Editing a minibinder against a nucleotidyl transferase domain

A leucine on one of the target's helices stood out in the binding site, with side chains from two binder helices gathered around it. The target was a polymerase nucleotidyl transferase domain-containing protein from Pseudomonadota, and the binder was a 70-residue minibinder. All structures and outcomes here were computed from models of the interface, and none was measured.

Target sequence: MKPSLLLQSRKKEILAVFGKYPLICNPRVFGSVSRGDDTENSDIDLLVDAKTGTTLLDLGGLQEELQKLLGIKVDLLTPDDISAHFRDKVLTEAVAL

Starting binder: MKASEIQEQLKEIKKSLKTPDSETAKEILRVANYVLQKMRSKHFASPEAREQYQEIVELAEELVEEVKKQ

Predicted complex (target, then binder):
Amino acid sequence: MKPSLLLQSRKKEILAVFGKYPLICNPRVFGSVSRGDDTENSDIDLLVDAKTGTTLLDLGGLQEELQKLLGIKVDLLTPDDISAHFRDKVLTEAVAL
Amino acid sequence: MKASEIQEQLKEIKKSLKTPDSETAKEILRVANYVLQKMRSKHFASPEAREQYQEIVELAEELVEEVKKQ
């Protein structure tokens, strides 16, 4: 199943997982999913905002839980993780979950 | 997360690596694997943080190796 279809069909479960992580908010998709050109082999690129106090354990736990839920590799990034050369493009193309 | 915050948190974890129990070891691997996966993402790469990025990769790999020795 394409990641774009999986995200649509499991949206409520995904948002419930995010609810466990109150300092991590504003989940958005970018990359091939947001452009509509994902394939069955595509990863899921997620963009989130991490409030002050967020730990690597929070982010790692969230990424692991989403990968288990979806059975697809999930790259969980914040705006600071994205190259400054591409950051504005990524932020513009990102679509809210 | 900024590169400096990632590096700081990995260094703090490394300081606490003395004899982790199995749950702590799993948490350390989760953190290290998250960092390593992020560094391999095609969207992750800041030219201005390139050298610090390499240091972060080495720290995360050291955490994995230290946990394996336990």

That leucine, target Leu56, touched binder Met1, Ile6, Gln9, Leu10, Val31, Tyr34 and Val35. Nearby, the target's acidic Glu64, Asp75 and Asp81 met binder Arg30, Gln37 and Lys38, respectively. Each round edited the running best, initially this starting binder.

Round 1 put methionine in place of Ile6, phenylalanine in place of His43 and glutamine in place of Pro47. On the target, Ile6 had touched Leu56, the loop residue His43 had met Phe30 and Ser83, and Pro47 had no steady partner. With these edits in place, predicted binding fell. Met6 kept its contact, while Phe43 lay against target Phe30, Asp45 and Val90 but lost the backbone hydrogen bond to Ser83, possibly a poor trade.

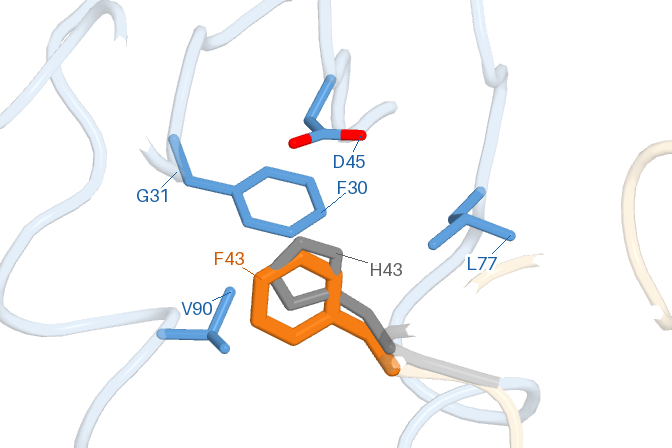
Phenylalanine (orange) in place of His43 (gray), with target Phe30, Asp45 and Val90 (blue). The close-ups each come from a single predicted structure, whose polar contacts are dashed; only those that persist from model to model count as bonds in the text.

Round 2 tried arginine in place of Gln37, glutamate in place of His43 and glutamine in place of the noncontacting Lys69. Gln37, on helix 2, had hydrogen-bonded to target Gln67, Asp75 and the Val74 backbone. The variant gave a predicted affinity loss. Glu43 exchanged target Phe30 for Phe86. Arg37 formed a salt bridge with target Asp75 but sat near Lys73, whose like charge may have offset it.

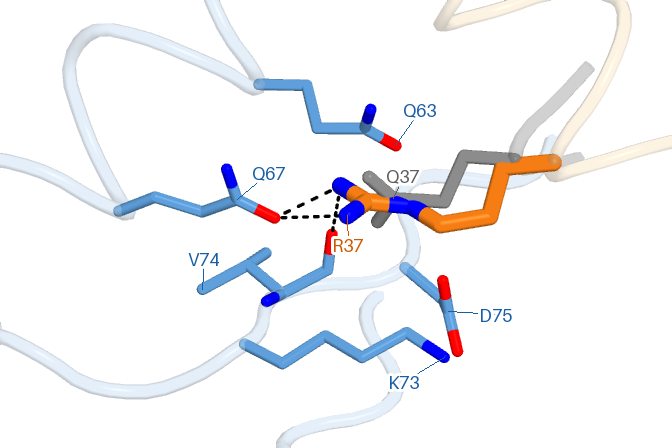
Arginine in place of Gln37, with target Gln67, Lys73 and Asp75.

Round 3 combined leucine in place of Ile6, glutamine in place of Arg30 and arginine in place of Gln37. Arg30 had covered target Gly60 and Gly61 and paired with Glu64. Recognition of the target was predicted to deteriorate sharply. Leu6 still reached target Leu56, but Gln30 only grazed the old partners of Arg30. The shorter, neutral side chain may have added to any cost of Arg37.

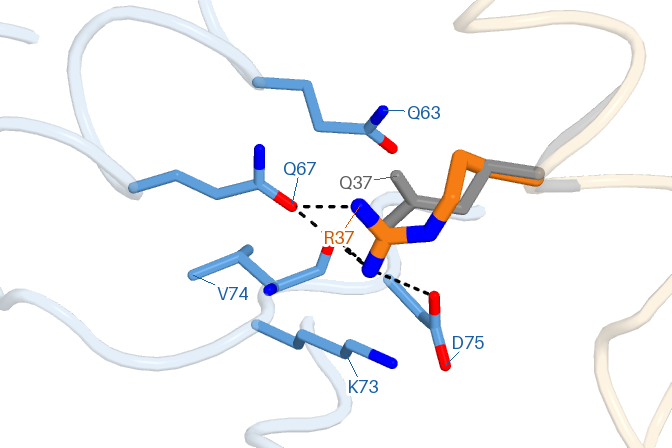
Arginine in place of Gln37, beside target Gln63, Lys73 and Asp75.

Round 4 introduced isoleucine in place of Leu10, aspartate in place of Val31 and threonine in place of Ala45. Leu10 had touched target Leu56, Val31 both Leu56 and Leu57, and the Ala45 backbone had bonded to Ser83. The model suggested higher affinity than before, and all three edits were carried forward. Ile10 lost steady contact, but Asp31 added a hydrogen bond to the target's Leu57 backbone, and Thr45 engaged target Phe86 and the Asp81 and Ser83 backbones. Either set of new contacts could explain the gain.

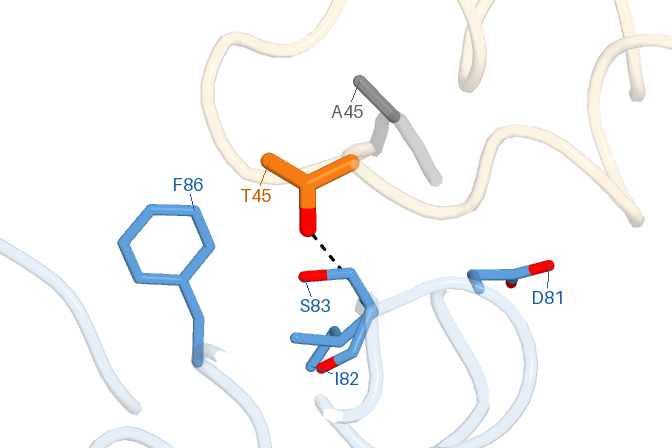
Threonine in place of Ala45, with target Asp81, Ser83 and Phe86.

Round 5 used tyrosine in place of Ile13, asparagine in place of Arg30 and arginine in place of Gln37. Ile13 had lacked a steady partner, Arg30 now rested on target Leu57, and Gln37 had added a bond to target Gln63. The expected effect on affinity was strongly detrimental. The binder could not be placed reliably, so no contacts explained the drop.

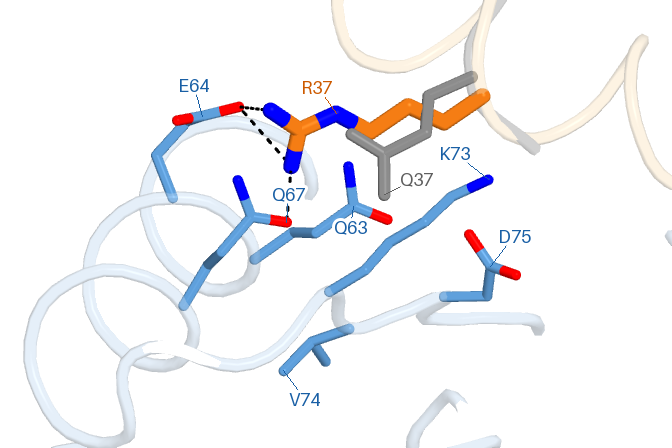
Arginine in place of Gln37, near target Gln63, Gln67 and Asp75.

Round 6 put lysine in place of Met1, tyrosine in place of Val35 and methionine in place of His43. Met1 had lain against target Thr55, Leu56 and Leu59, Val35 against Leu56, and His43 against Phe30 and Asp45. In silico, affinity declined steeply relative to the running best. No dependable pose emerged. Added charge or bulk beside the target's leucines may have disrupted their packing.

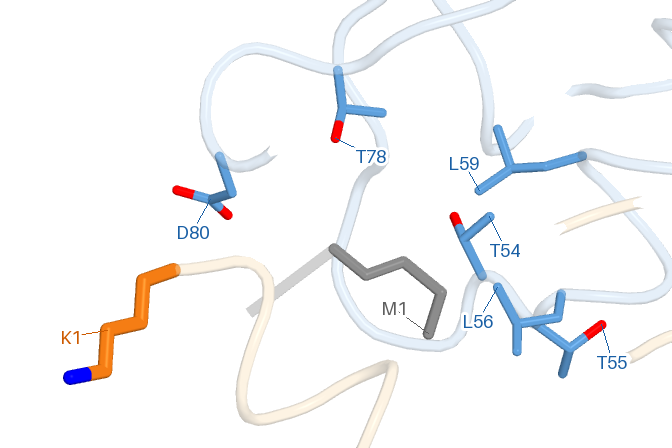
Lysine in place of Met1, overlaid on the earlier pose, with target Thr55, Leu56 and Leu59.

Round 7 tried serine in place of Gln37, arginine in place of Thr45 and tyrosine in place of Ser46. Both loop residues had bonded to the target's Asp81 backbone, with Ser46 also reaching Asp80 and Ile82. With these edits, modelled binding fell sharply. The binder's position became uncertain, perhaps because large side chains hindered the close approach that backbone hydrogen bonds require.

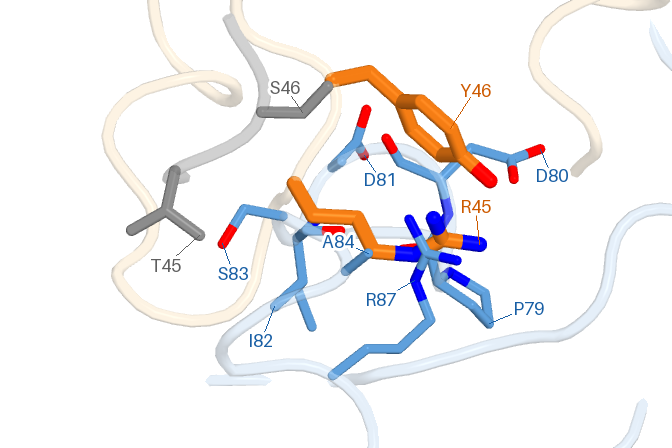
Arginine in place of Thr45 and tyrosine in place of Ser46, overlaid on the earlier pose, with target Asp80, Asp81 and Ser83.

Round 8 set leucine in place of Asp31, asparagine in place of Tyr34 and leucine in place of Gln37, all on helix 2. Tyr34 had spanned target Leu56, Leu59, Gly60 and Gln63 and bonded to the Leu76 backbone. The result was a large predicted affinity loss. The complex had no trustworthy arrangement, plausibly because a broad ring and several hydrogen-bonding groups went together.

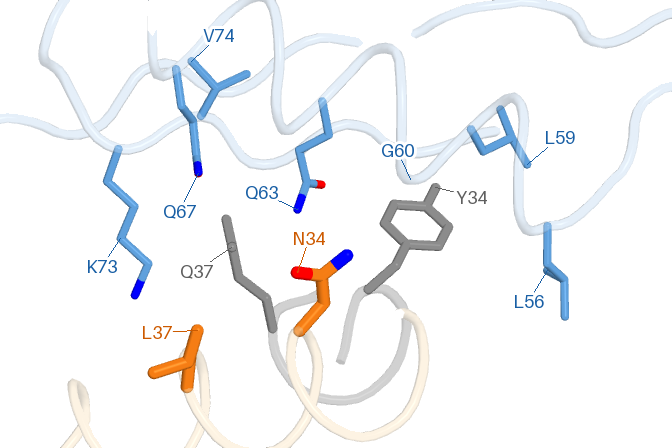
Asparagine in place of Tyr34 and leucine in place of Gln37, with target Leu56, Gln63 and Gln67.

Round 9 brought alanine in place of Val35, tryptophan in place of Ser41 and asparagine in place of Ala49. Val35 had touched target Leu56, Ser41 had met Asp75, and Ala49 had brushed Asp80 and Asp81. Recognition was expected to deteriorate greatly. Without a reliable pose, thinner packing at target Leu56 and crowding near Asp75 remained guesses.

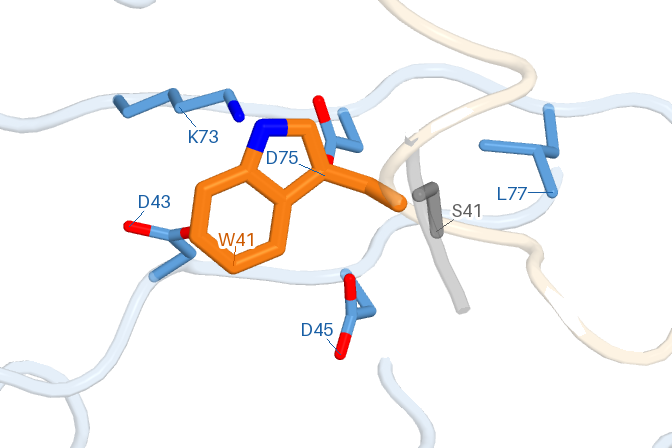
Tryptophan in place of Ser41, overlaid on the earlier pose, with target Asp45, Asp75 and Leu77.

Round 10 put leucine in place of Arg30, histidine in place of Lys38 and asparagine in place of Ser46. Arg30 had touched target Leu57, and the other two Asp81, Lys38 through a salt bridge. The model left affinity far lower than before. The binding geometry was unresolved, though removing positive charge opposite an acidic surface was a plausible cause.

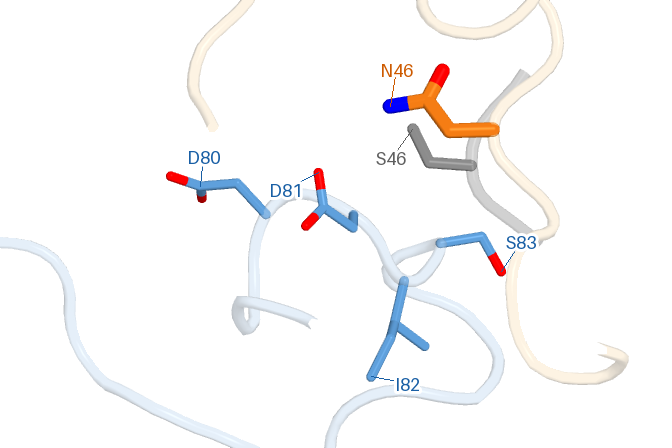
Asparagine in place of Ser46, with target Asp80, Asp81 and Ile82.

Round 11 rewrote the loop with proline in place of His43, alanine in place of Phe44 and glutamate in place of Thr45. These had contacted target Phe30, Asp45, Asp81, Ser83 and Phe86. The computed effect on affinity was severely detrimental. No firm placement was found. Proline may have distorted the loop, or glutamate may have repelled target Asp81.

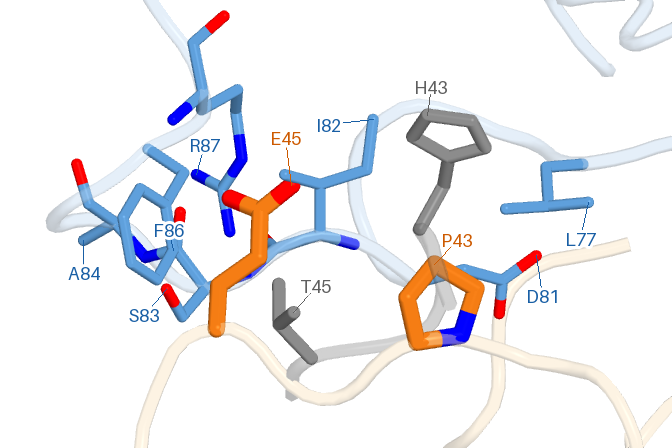
Glutamate in place of Thr45 and proline in place of His43, overlaid on the earlier pose, with target Asp81, Ser83 and Phe86.

Round 12 tried asparagine in place of Met1, threonine in place of Gln37 and arginine in place of Ser46. The old residues had held the target around Leu56, Asp75 and Asp81, respectively. In silico, affinity dropped far below the running best. The pose was doubtful, possibly because three separate anchors had changed at once.

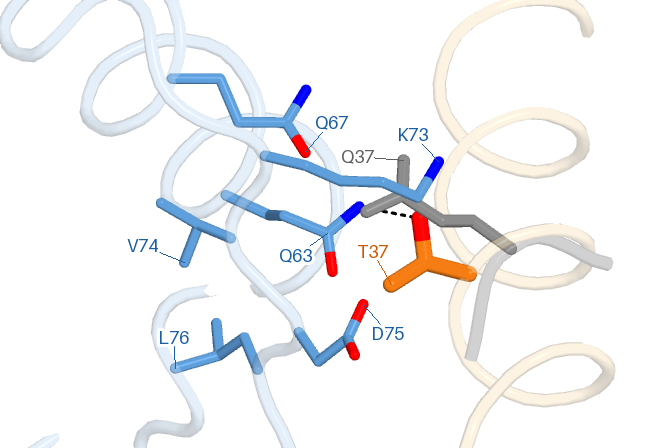
Threonine in place of Gln37, with target Gln63, Gln67 and Asp75.

Round 13 used tyrosine in place of Asp31, glutamate in place of Gln37 and tyrosine in place of Ser46. Their hydrogen-bond partners had included target Leu57, Asp75 and Asp80, respectively. With these in place, predicted binding fell steeply. The model settled on no clear pose. Glutamate may have repelled target Asp75, and the rings may have lacked room.

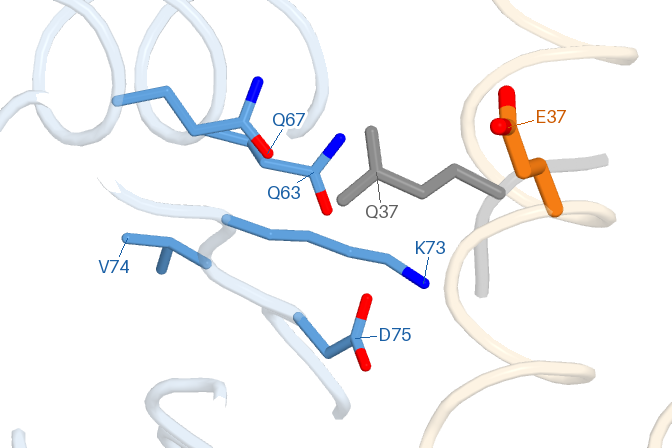
Glutamate in place of Gln37, overlaid on the earlier pose, with target Lys73 and Asp75.

Round 14 combined serine in place of Glu27, methionine in place of Thr45 and arginine in place of binder Ile56. Glu27 had touched target Leu57, Thr45 had reached Phe86, and Ile56, on helix 3, had skimmed target Leu56. The variant showed a large predicted affinity loss. Its contacts were too uncertain to supply a reason.

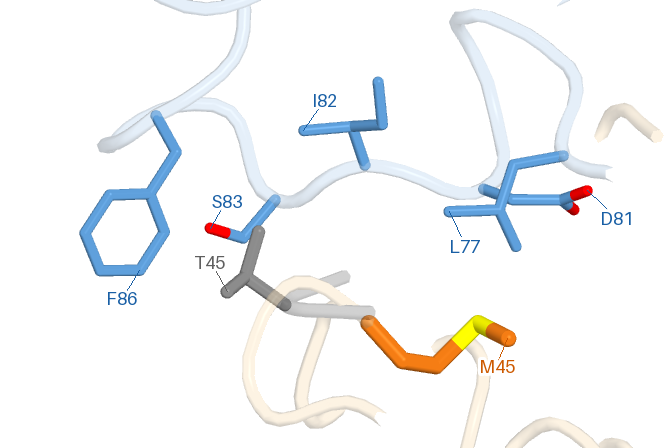
Methionine in place of Thr45, with target Asp81, Ser83 and Phe86.

Round 15 put serine in place of Asp31, arginine in place of Lys38 and alanine in place of Ser41. Asp31 had met target Leu56 and Leu57, Lys38 had paired with Asp81, and Ser41 had touched Asp75. Recognition was predicted to deteriorate markedly. Ser31 bonded to both leucine backbones, but Arg38 touched target Leu77 and Asp81 without a salt bridge, and Ala41 made no steady contact. Weaker engagement of the aspartates may have been responsible.

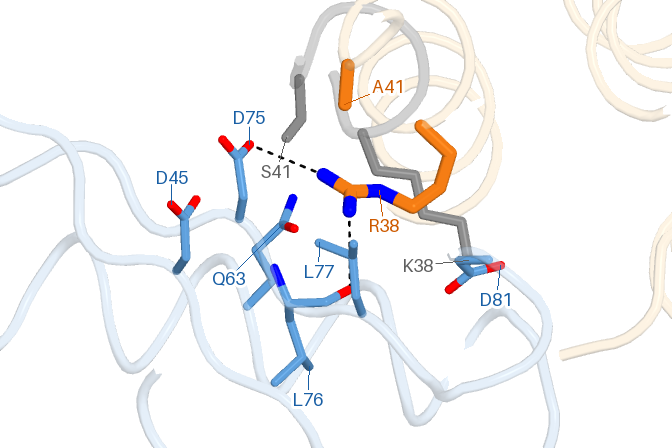
Arginine in place of Lys38 and alanine in place of Ser41, with target Asp75, Leu77 and Asp81.

Round 16 tried alanine in place of Asp31, tryptophan in place of Tyr34 and lysine in place of Ser41. The first two had shared target Leu56, while Ser41 had rested on Asp75. The model suggested higher affinity than before, and this became the running best. In a shifted pose, Ala31 still touched target Leu56 and Leu57, Trp34 kept the tyrosine's partners and added Asp81, and Lys41 formed a salt bridge with Asp75. The broader ring and new charge pair probably helped, though no edit was isolated.

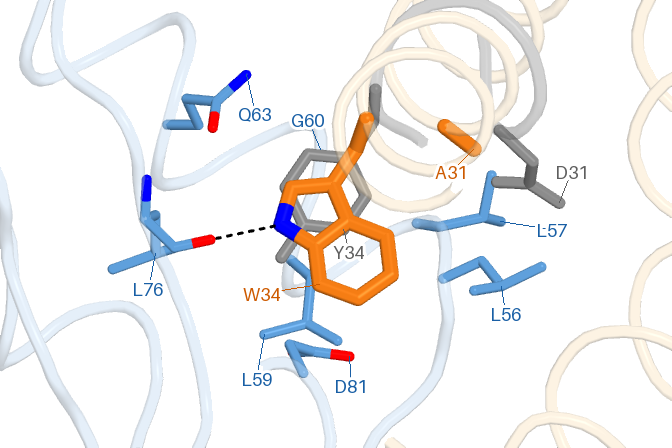
Tryptophan in place of Tyr34 and alanine in place of Asp31, with target Leu56, Leu57, Leu76 and Asp81.

Round 17 introduced tyrosine in place of Ile13, asparagine in place of Arg30 and leucine in place of Lys38. Ile13 had no steady partner, Arg30 had touched target Gly60 and Glu64, and Lys38 had bonded to target Gln63, Asp75 and the Leu76 backbone. The expected effect on affinity was detrimental. Tyr13 reached target Leu56 and Leu57, and Asn30 kept both partners, but Leu38 merely rested on Asp81. Losing the lysine's polar network likely outweighed the added packing.

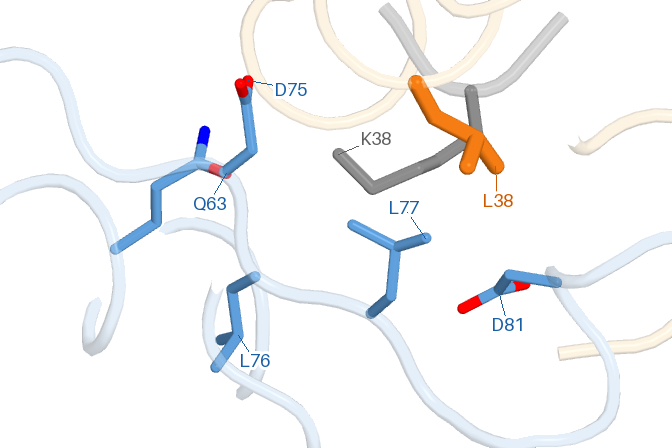
Leucine in place of Lys38, with target Gln63, Asp75 and Asp81.

The overall best came from round 16 and was predicted to bind better than the start. It carried isoleucine in place of Leu10, alanine in place of Val31, tryptophan in place of Tyr34, lysine in place of Ser41 and threonine in place of Ala45.

Final binder: MKASEIQEQIKEIKKSLKTPDSETAKEILRAANWVLQKMRKKHFTSPEAREQYQEIVELAEELVEEVKKQ

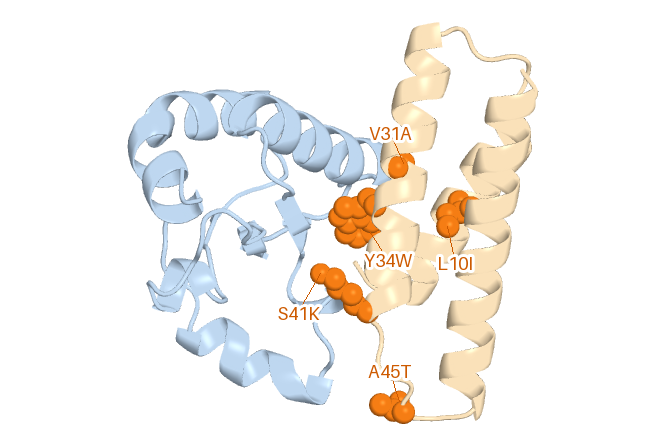
The final complex, with the target pale blue, the binder pale orange and side chains differing from the start as orange spheres.

The predictions favored a largely nonpolar cover for target Leu56: binder Met1, Ile6 and Val35, a compact residue at 31, and a large aromatic at 34 able to hydrogen-bond to the target's Leu76 backbone. Binder Gln9 edged this patch with hydrogen bonds. Facing the target's polar, acidic stretch, they favored glutamine at 37 and lysines at 38 and 41.

Every variant that replaced binder Arg30, Gln37, Lys38, His43 or Ser46 fared worse, although edits always came in groups, leaving individual blame uncertain. The predictions leaned against shrinking the aromatic at 34, removing positive charge opposite the target's aspartates, and putting long or bulky side chains at loop positions 45 and 46.